# Editing a minibinder against the ChpT C-terminal domain

Our target was a histidine phosphotransferase ChpT C-terminal domain-containing protein from Pseudomonadota.

Target sequence: MIENTKLTALVASRICHDMVEPMSAIIQGLEMIKDGDGKPDPDALSLLDHGVGKAWAKLEFFRFAMAGAMAEGDSELEEGHAVATKLYSVLKSELIWSAPAVKMPRPAVRVIVNLLLIANECLPRGGTVEITASKQGDVGEVIVTATGPRGKLKDATFAALKGEGDDLNGHTIQPTLTGLLARQGGVELSARETAGEAANKIELIARSASFQL

Starting binder: SRRRRRLAKIFLRLFAEVLKDAFGPDDDDELREIARALVEEFQKYFNAGDIFDVDLTEEDIEELVEFLRSI

Co-folded model of the target and the binder:
Amino acid sequence: MIENTKLTALVASRICHDMVEPMSAIIQGLEMIKDGDGKPDPDALSLLDHGVGKAWAKLEFFRFAMAGAMAEGDSELEEGHAVATKLYSVLKSELIWSAPAVKMPRPAVRVIVNLLLIANECLPRGGTVEITASKQGDVGEVIVTATGPRGKLKDATFAALKGEGDDLNGHTIQPTLTGLLARQGGVELSARETAGEAANKIELIARSASFQL
Amino acid sequence: SRRRRRLAKIFLRLFAEVLKDAFGPDDDDELREIARALVEEFQKYFNAGDIFDVDLTEEDIEELVEFLRSI
Repeated sequence: MIENTKLTALVASRICHDMVEPMSAIIQGLEMIKDGDGKPDPDALSLLDHGVGKAWAKLEFFRFAMAGAMAEGDSELEEGHAVATKLYSVLKSELIWSAPAVKMPRPAVRVIVNLLLIANECLPRGGTVEITASKQGDVGEVIVTATGPRGKLKDATFAALKGEGDDLNGHTIQPTLTGLLARQGGVELSARETAGEAANKIELIARSASFQL
Repeated sequence: SRRRRRLAKIFLRLFAEVLKDAFGPDDDDELREIARALVEEFQKYFNAGDIFDVDLTEEDIEELVEFLRSI
């Protein structure tokens, strides 16, 4: 059993890690203004705008994605659309939201939103992340598809999603908690990876009878 | 500097809100665990690169606990 102190430190580590770049940009922009002749330097203002925008988008995303593992209630996939769009506005990958209306428990919305973050991390050189949904019999299926050069789903990330990895650390804490949330809510997670000539495709698949199309 | 210290505290409060929402602490000991873990990780990531270069102390941890209790 993982100590509560260790889980807290790992989530804190992930948040700090992701915030290094935007906070560094904020500090650098402020230093450029402080060292100038008192006139706003367009480069310094651009750097501040970039840093502040990226920091806020990531913080809003973490608040939505990591809020309470047992939060209950009926919702819909569209609830995650705005926060995901804002996050992707500061990431390298393009988000394409092609999912129709899907009713689902709120914890499942959080699972899907976390998969969107994982999908971007599969794309070291950016690319496209598309979210779709369909029904197969009585089971709803949401697919998050990442496509891009050198795309790859790391073995440790997939193991963490399944609850089967030995590598619990700051890099795997987020997929570990995502998998735990999915299992608690009866959401089955799977993945497919397809190699291509110019780009690879990674499909992160969530299935549940609770998804209502 | 004083400006960098102020910015560090603002971000610590924002990060702590995320952690409080994630773990749902029940008492002051759990709030203190969150605050301590966060301050330690924050210093690890941001002081090592001289991004903030601020000395955070037990007083800063207790201020963060008081903030978390108030929300």

Every structure and change in binding here was computed, and none was measured.

## 1. p.Val18His and p.Glu41Leu

After p.Val18His and p.Glu41Leu in the binder, predicted affinity was far below that of the starting design, our first incumbent. Val18, in helix 1, had nestled against target Ile15, Phe62 and Arg63, while Glu41, in helix 2, hydrogen-bonded to target Ser13. The variant could not be placed reliably, so either edit might have been responsible.

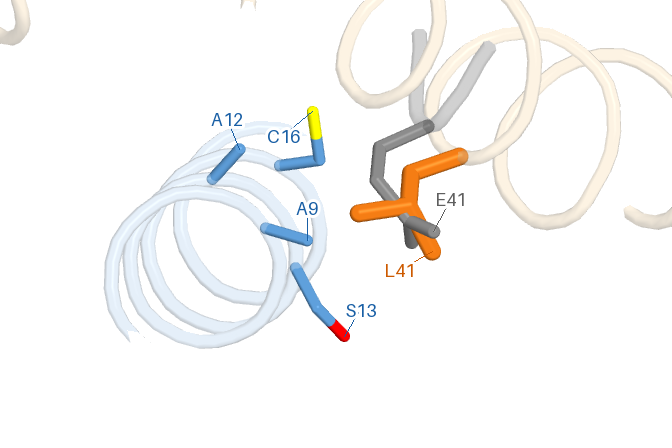
Here p.Glu41Leu is shown with target Ala9, Ala12, Ser13 and Cys16, the old side chain gray, the new one orange and the target's residues blue. These views use one predicted model apiece and draw its polar contacts as dashes; a bond that most other predictions lack is treated as absent in the text.

## 2. p.Phe15Leu and p.Glu17Arg

The pair p.Phe15Leu and p.Glu17Arg, both in helix 1, was predicted to reduce affinity. Phe15 had spanned target Ile15, Cys16, Met19, Met23 and Leu59; leucine reached only Ile15. Meanwhile, a salt bridge to target Arg63 gave way to two neighboring positive charges. Both changes plausibly hurt.

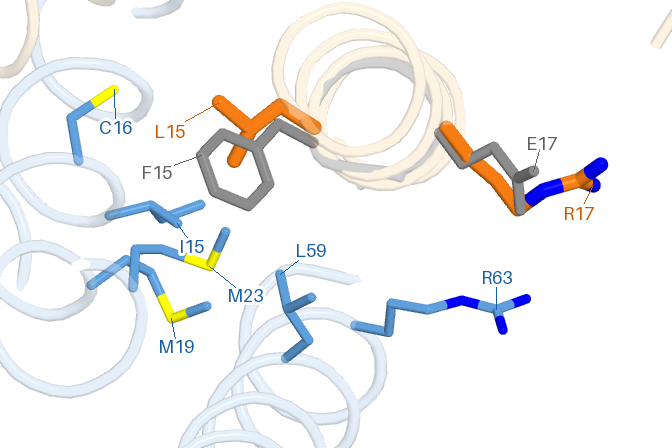
We see p.Phe15Leu and p.Glu17Arg with target Ile15, Met19, Met23, Leu59 and Arg63.

## 3. p.Phe23Trp and p.Glu33Arg

For p.Phe23Trp with p.Glu33Arg, the computed call was that binding was sharply down. In helix 1, tryptophan kept phenylalanine's contacts with target Leu7 and Val11 but lost Thr8. In helix 2, arginine still hydrogen-bonded to target Thr5. The larger ring may have fitted poorly, though the contacts hardly explained so large a drop.

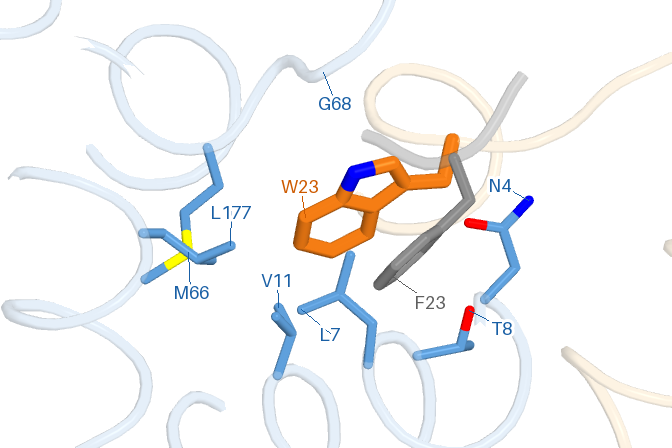
This is p.Phe23Trp beside target Leu7, Thr8 and Val11.

## 4. p.Val18Ile and p.Phe46Ile

When p.Val18Ile and p.Phe46Ile were introduced, predicted binding improved, and this variant became the incumbent. Ile18 met the same target residues as valine, perhaps filling the space better with its extra carbon. Surprisingly, position 46 in helix 2 gave up its contacts with target Cys16, Met19, Val20 and Met23, while binder Ile51 picked up Val20. We could not divide the credit.

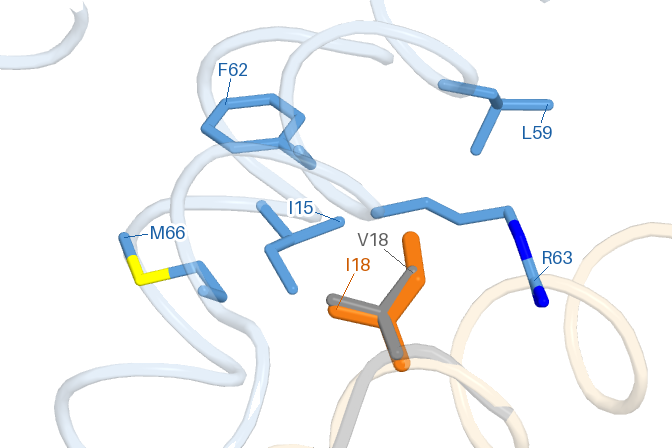
The edit p.Val18Ile appears with target Ile15, Phe62 and Arg63.

## 5. p.Phe11Gln and p.Phe42Glu

The variant with p.Phe11Gln and p.Phe42Glu performed far worse than the incumbent in prediction. Phe11, in helix 1, had covered target Met19 and Met23, and Phe42, in helix 2, had covered Cys16 and Met23. No dependable binding mode emerged, probably because polar groups are costly to bury against this greasy surface.

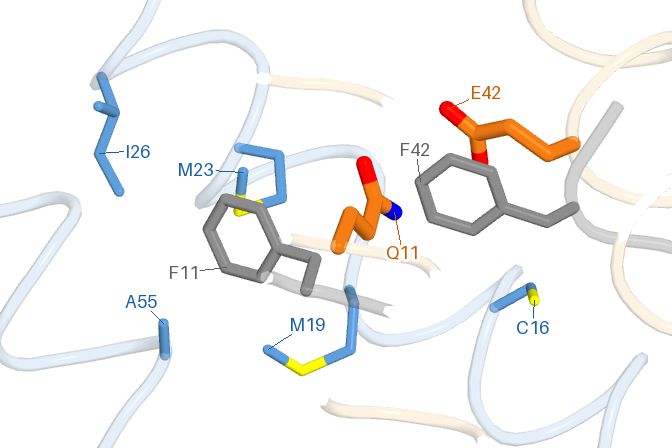
The edits p.Phe11Gln and p.Phe42Glu are drawn near target Cys16, Met19 and Met23.

## 6. p.Phe23Ile and p.Glu41Arg

The takeaway for p.Phe23Ile with p.Glu41Arg was that modelled binding deteriorated. Isoleucine no longer reached target Val11. Arg41 kept the hydrogen bond to target Ser13 and traded Ala9 for Cys16. The missing ring was one possible cause, the reversed charge another.

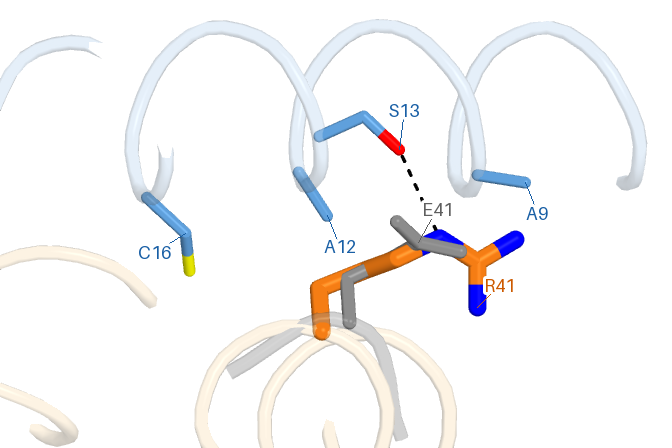
Here p.Glu41Arg sits by target Ala9, Ala12, Ser13 and Cys16.

## 7. p.Leu7Val and p.Ile18Ala

After p.Leu7Val and p.Ile18Ala, expected affinity was lower. Position 7, in helix 1, moved from target Leu30 to Ile27. Alanine at 18 only grazed target Ile15, Leu59 and Arg63 and lost Phe62, suggesting an underfilled hydrophobic site.

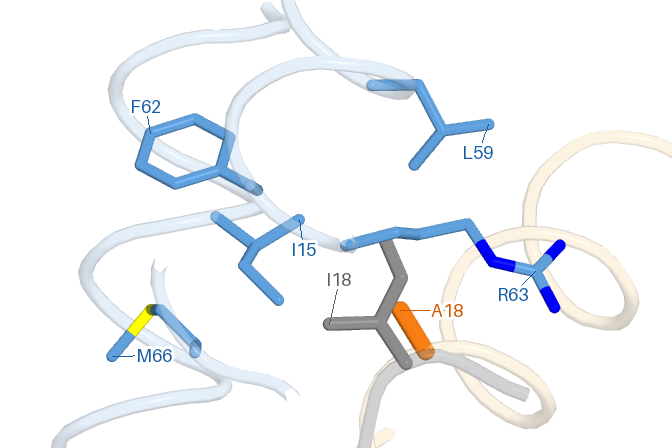
We see p.Ile18Ala with target Ile15, Leu59, Phe62 and Arg63.

## 8. p.Ile18Val and p.Phe23Gly

Together, p.Ile18Val and p.Phe23Gly were predicted to reduce affinity greatly. Valine retained isoleucine's partners, but glycine abandoned target Leu7, Thr8 and Val11. Removing a whole ring, and adding flexibility to a helix, looked like the larger cost.

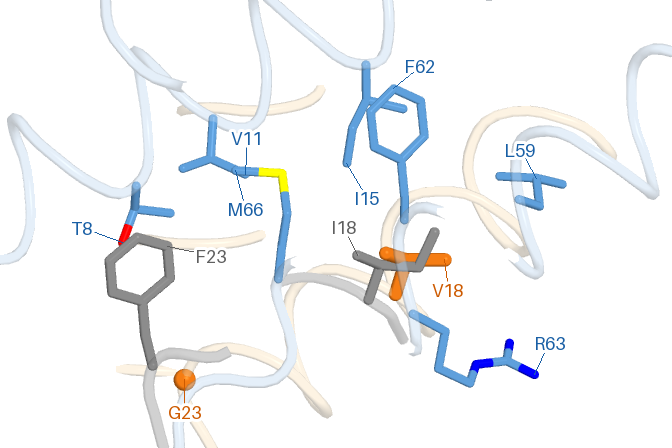
The edits p.Ile18Val and p.Phe23Gly appear with target Thr8, Val11, Ile15 and Phe62.

## 9. p.Leu7Ile and p.Phe11Asn

For p.Leu7Ile with p.Phe11Asn, computed binding was far down, and the complex had no trustworthy arrangement. The first edit kept a hydrophobic side chain where leucine had met target Leu30. The second again put an amide where a ring had covered the target's methionines, making it the likelier cause.

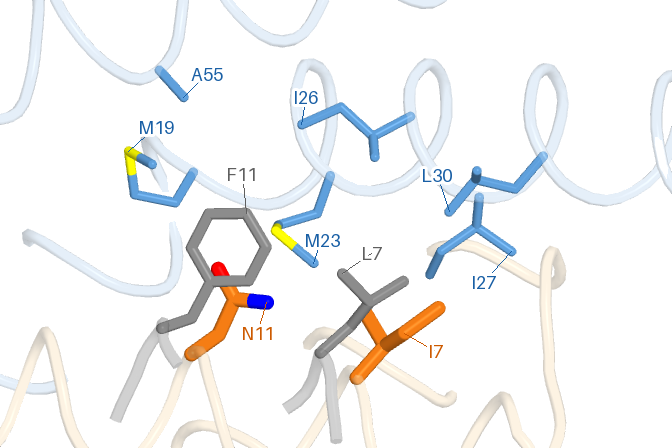
Here are p.Leu7Ile and p.Phe11Asn near target Met19, Met23 and Leu30.

## 10. p.Ile18Val and p.Glu30Tyr

When p.Ile18Val and p.Glu30Tyr went into the incumbent, predicted binding declined. Glu30, in helix 2, had had no lasting partner; tyrosine touched target Asn4 and hydrogen-bonded to Thr8. But Val18 lost target Arg63, and binder Asp21 lost its backbone hydrogen bond to target Gly68. New contacts at the edge apparently did not compensate.

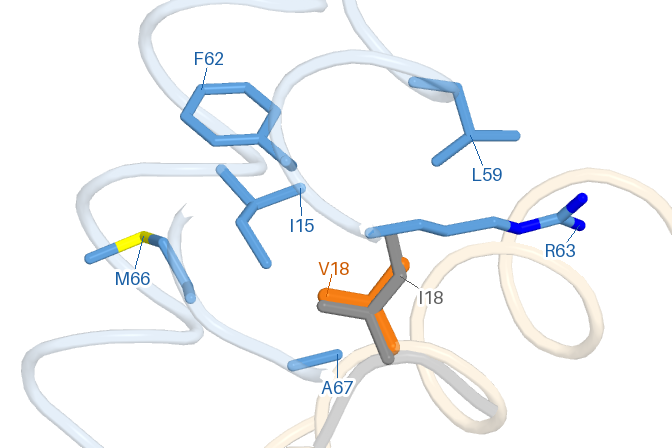
This is p.Ile18Val beside target Ile15, Phe62 and Arg63.

## 11. p.Leu7Val and p.Gly49Ala

The variant with p.Leu7Val and p.Gly49Ala was predicted to outperform the incumbent, and replaced it. Val7 again moved from target Leu30 to Ile27, and binder Arg3 gained a salt bridge to target Glu31. Ala49 only brushed target Val20 but may have steadied helix 2, since alanine favors helices more than glycine does. Neither edit was isolated, although this outcome pointed toward Ala18 as the problem in variant 7.

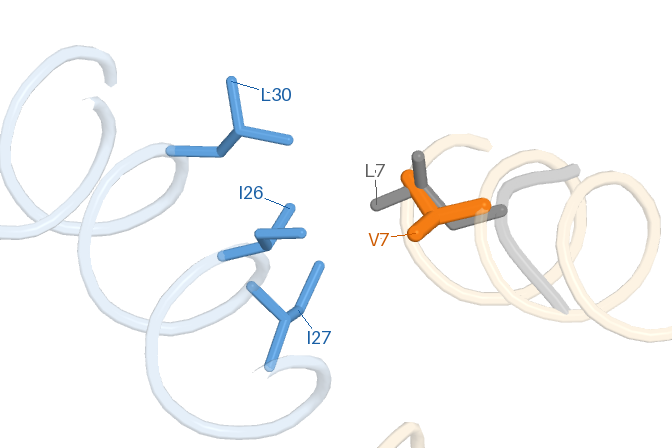
The edit p.Leu7Val is drawn with target Ile26, Ile27 and Leu30.

## 12. p.Phe15Leu and p.Tyr45Glu

The takeaway for p.Phe15Leu with p.Tyr45Glu was weaker predicted binding. Leucine again covered less than the ring, missing target Met23 and Leu59. In helix 2, Glu45 hydrogen-bonded to target His17 but gave up tyrosine's contacts with Ser13 and Val20. Both edits shrank the covered surface, a plausible reason for the decline.

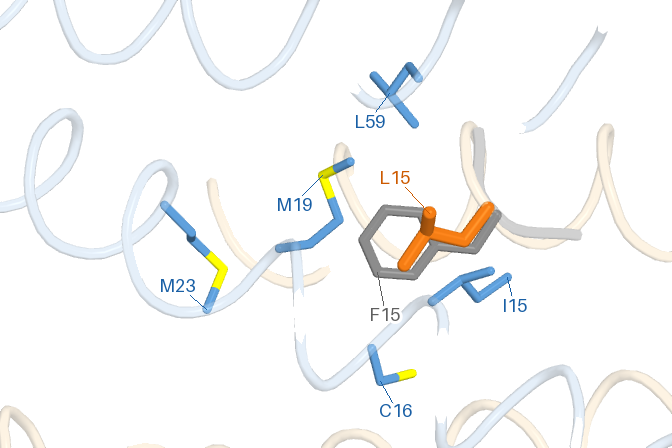
We see p.Phe15Leu among target Ile15, Cys16, Met19, Met23 and Leu59.

## 13. p.Asp21Glu and p.Ile34Val

After p.Asp21Glu and p.Ile34Val, computed affinity was about the same, and the incumbent stayed. In helix 1, position 21 exchanged its backbone hydrogen bond with target Gly68 for contact with Ala67, in the same loop. In helix 2, valine touched target Thr8 as isoleucine had. Both sites seemed to tolerate conservative edits.

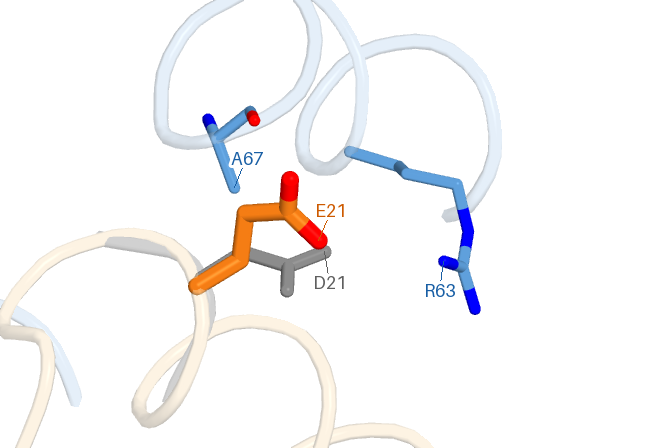
Here p.Asp21Glu appears with target Arg63 and Ala67.

## 14. p.Tyr45Phe and p.Phe52Met

The pair p.Tyr45Phe and p.Phe52Met was predicted to reduce affinity. Phe45 kept tyrosine's packing but, lacking the hydroxyl, could not hydrogen-bond to target Ser13. Met52, in a binder loop, held target Ile27 but lost Met23. Either loss could have mattered.

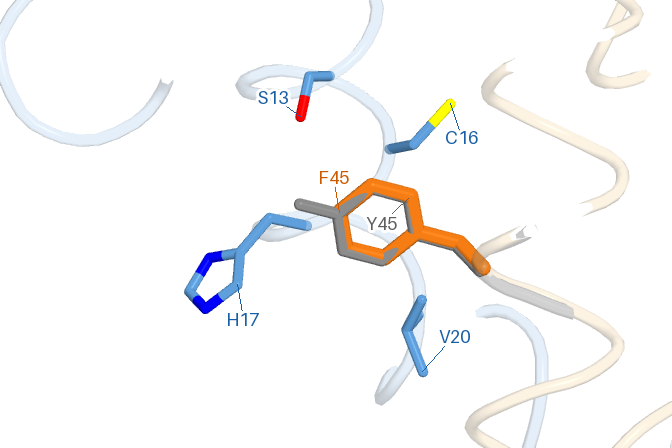
This is p.Tyr45Phe with target Ser13, Cys16, His17 and Val20.

## 15. p.Arg4Val and p.Phe42Pro

For p.Arg4Val with p.Phe42Pro, modelled binding was steeply down, with no reliable placement. Arg4, in helix 1, had lain against target Ile27 and formed a salt bridge with Glu31, which valine cannot do. Proline removed the ring at 42 and probably disrupted helix 2.

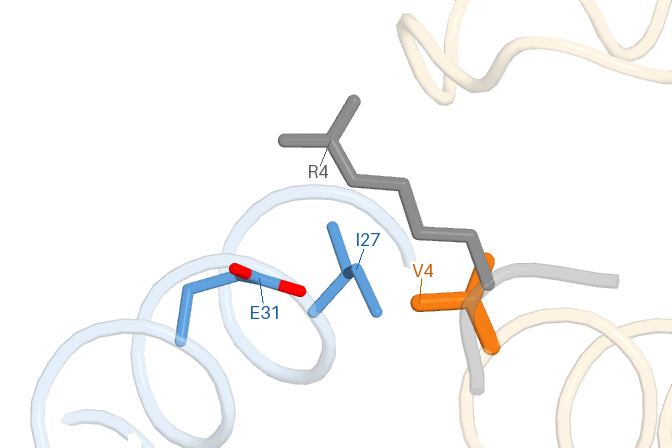
The edit p.Arg4Val, laid onto the earlier design's pose, is shown with target Ile27 and Glu31.

## 16. p.Ala22Met and p.Ile51Leu

When p.Ala22Met and p.Ile51Leu were introduced, predicted binding held roughly steady, and neither was kept. In helix 1, methionine settled against target Val11 and Met66, where alanine had only skimmed Met66 and the adjoining loop. Leu51, in the binder's loop, retained target Met23 and Ser24. The added contact brought no evident gain.

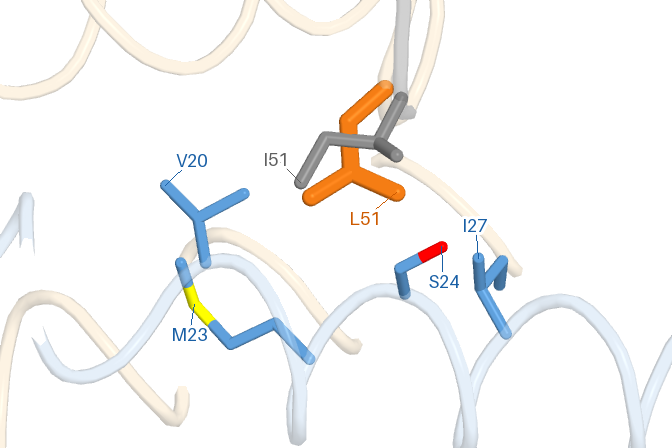
We see p.Ile51Leu beside target Val20, Met23, Ser24 and Ile27.

## 17. p.Glu33Leu and p.Glu41Leu

The variant with p.Glu33Leu and p.Glu41Leu was predicted to perform far worse than the incumbent, and its position on the target was uncertain. Glu33 had hydrogen-bonded to target Thr5, and Glu41 had rested on Ala9, Ala12 and Ser13. Leucines probably suited this partly polar stretch poorly.

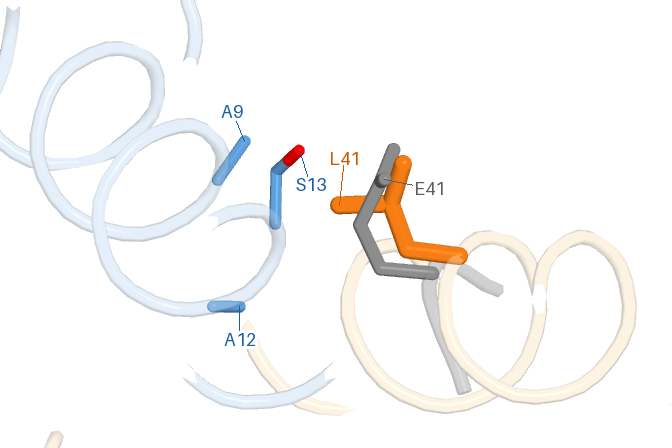
Here p.Glu41Leu is drawn with target Ala9, Ala12 and Ser13.

## 18. p.Arg4Ser and p.Glu41Leu

The takeaway for p.Arg4Ser with p.Glu41Leu was that predicted binding deteriorated severely, again without a credible complex. Serine was too short to replace arginine's reach to target Ile27 and Glu31. Leu41 had now accompanied the same collapse with different partners, which cast suspicion on it without isolating it.

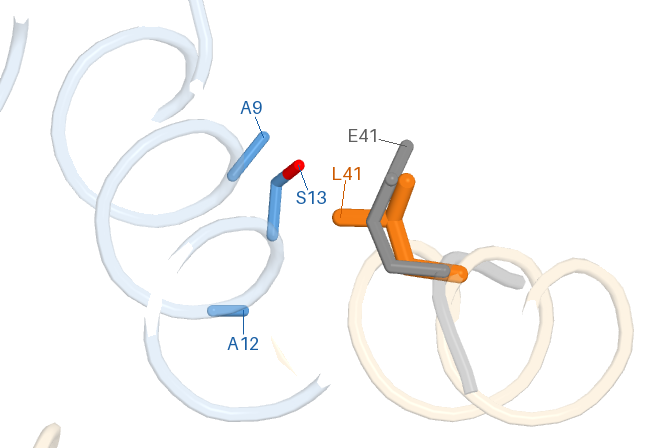
The edit p.Glu41Leu appears near target Ala9, Ala12 and Ser13.

## What the predictions favored

The best design was variant 11, carrying p.Leu7Val, p.Val18Ile, p.Phe46Ile and p.Gly49Ala. It was predicted to bind better than the start, with a confidently modelled interface.

Final binder: SRRRRRVAKIFLRLFAEILKDAFGPDDDDELREIARALVEEFQKYINAADIFDVDLTEEDIEELVEFLRSI

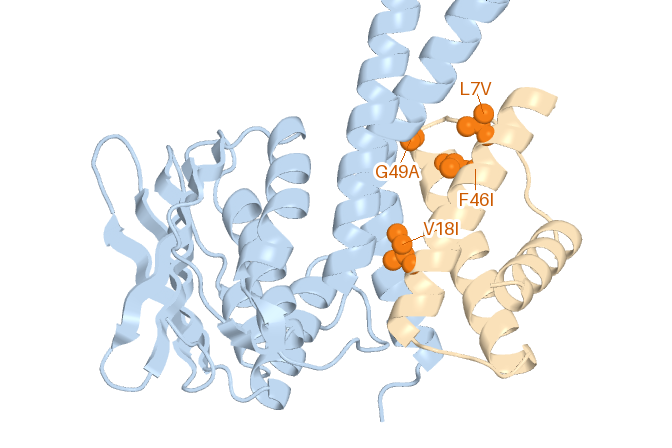
The whole final complex shows the target in pale blue, the binder in pale orange and the side chains that differ from the start as orange spheres.

Because edits came in pairs, the lessons for single positions remained inferences. The predictions favored a hydrophobic center: binder Phe11, Phe15, Phe42 and Phe52 around target Met23 and its neighbors, Ile18 against target Ile15 and Phe62, and Phe23 against target Leu7, Thr8 and Val11.

Around that center, they favored binder Arg3 and Arg4 facing target Glu31, Glu17 facing target Arg63, and Glu33 and Glu41 along the target's stretch from Thr5 to Ser13. Binder Tyr45 offered both a ring and a hydroxyl for target Ser13. Positions 21, 22, 34 and 51 accepted the edits tried, and position 46 did not need its ring.

The predictions argued against polar or smaller replacements for the central rings, any tested substitute for Phe23, alanine at 18, shortening Arg4, a positive charge facing target Arg63, leucine at 41 and proline within helix 2.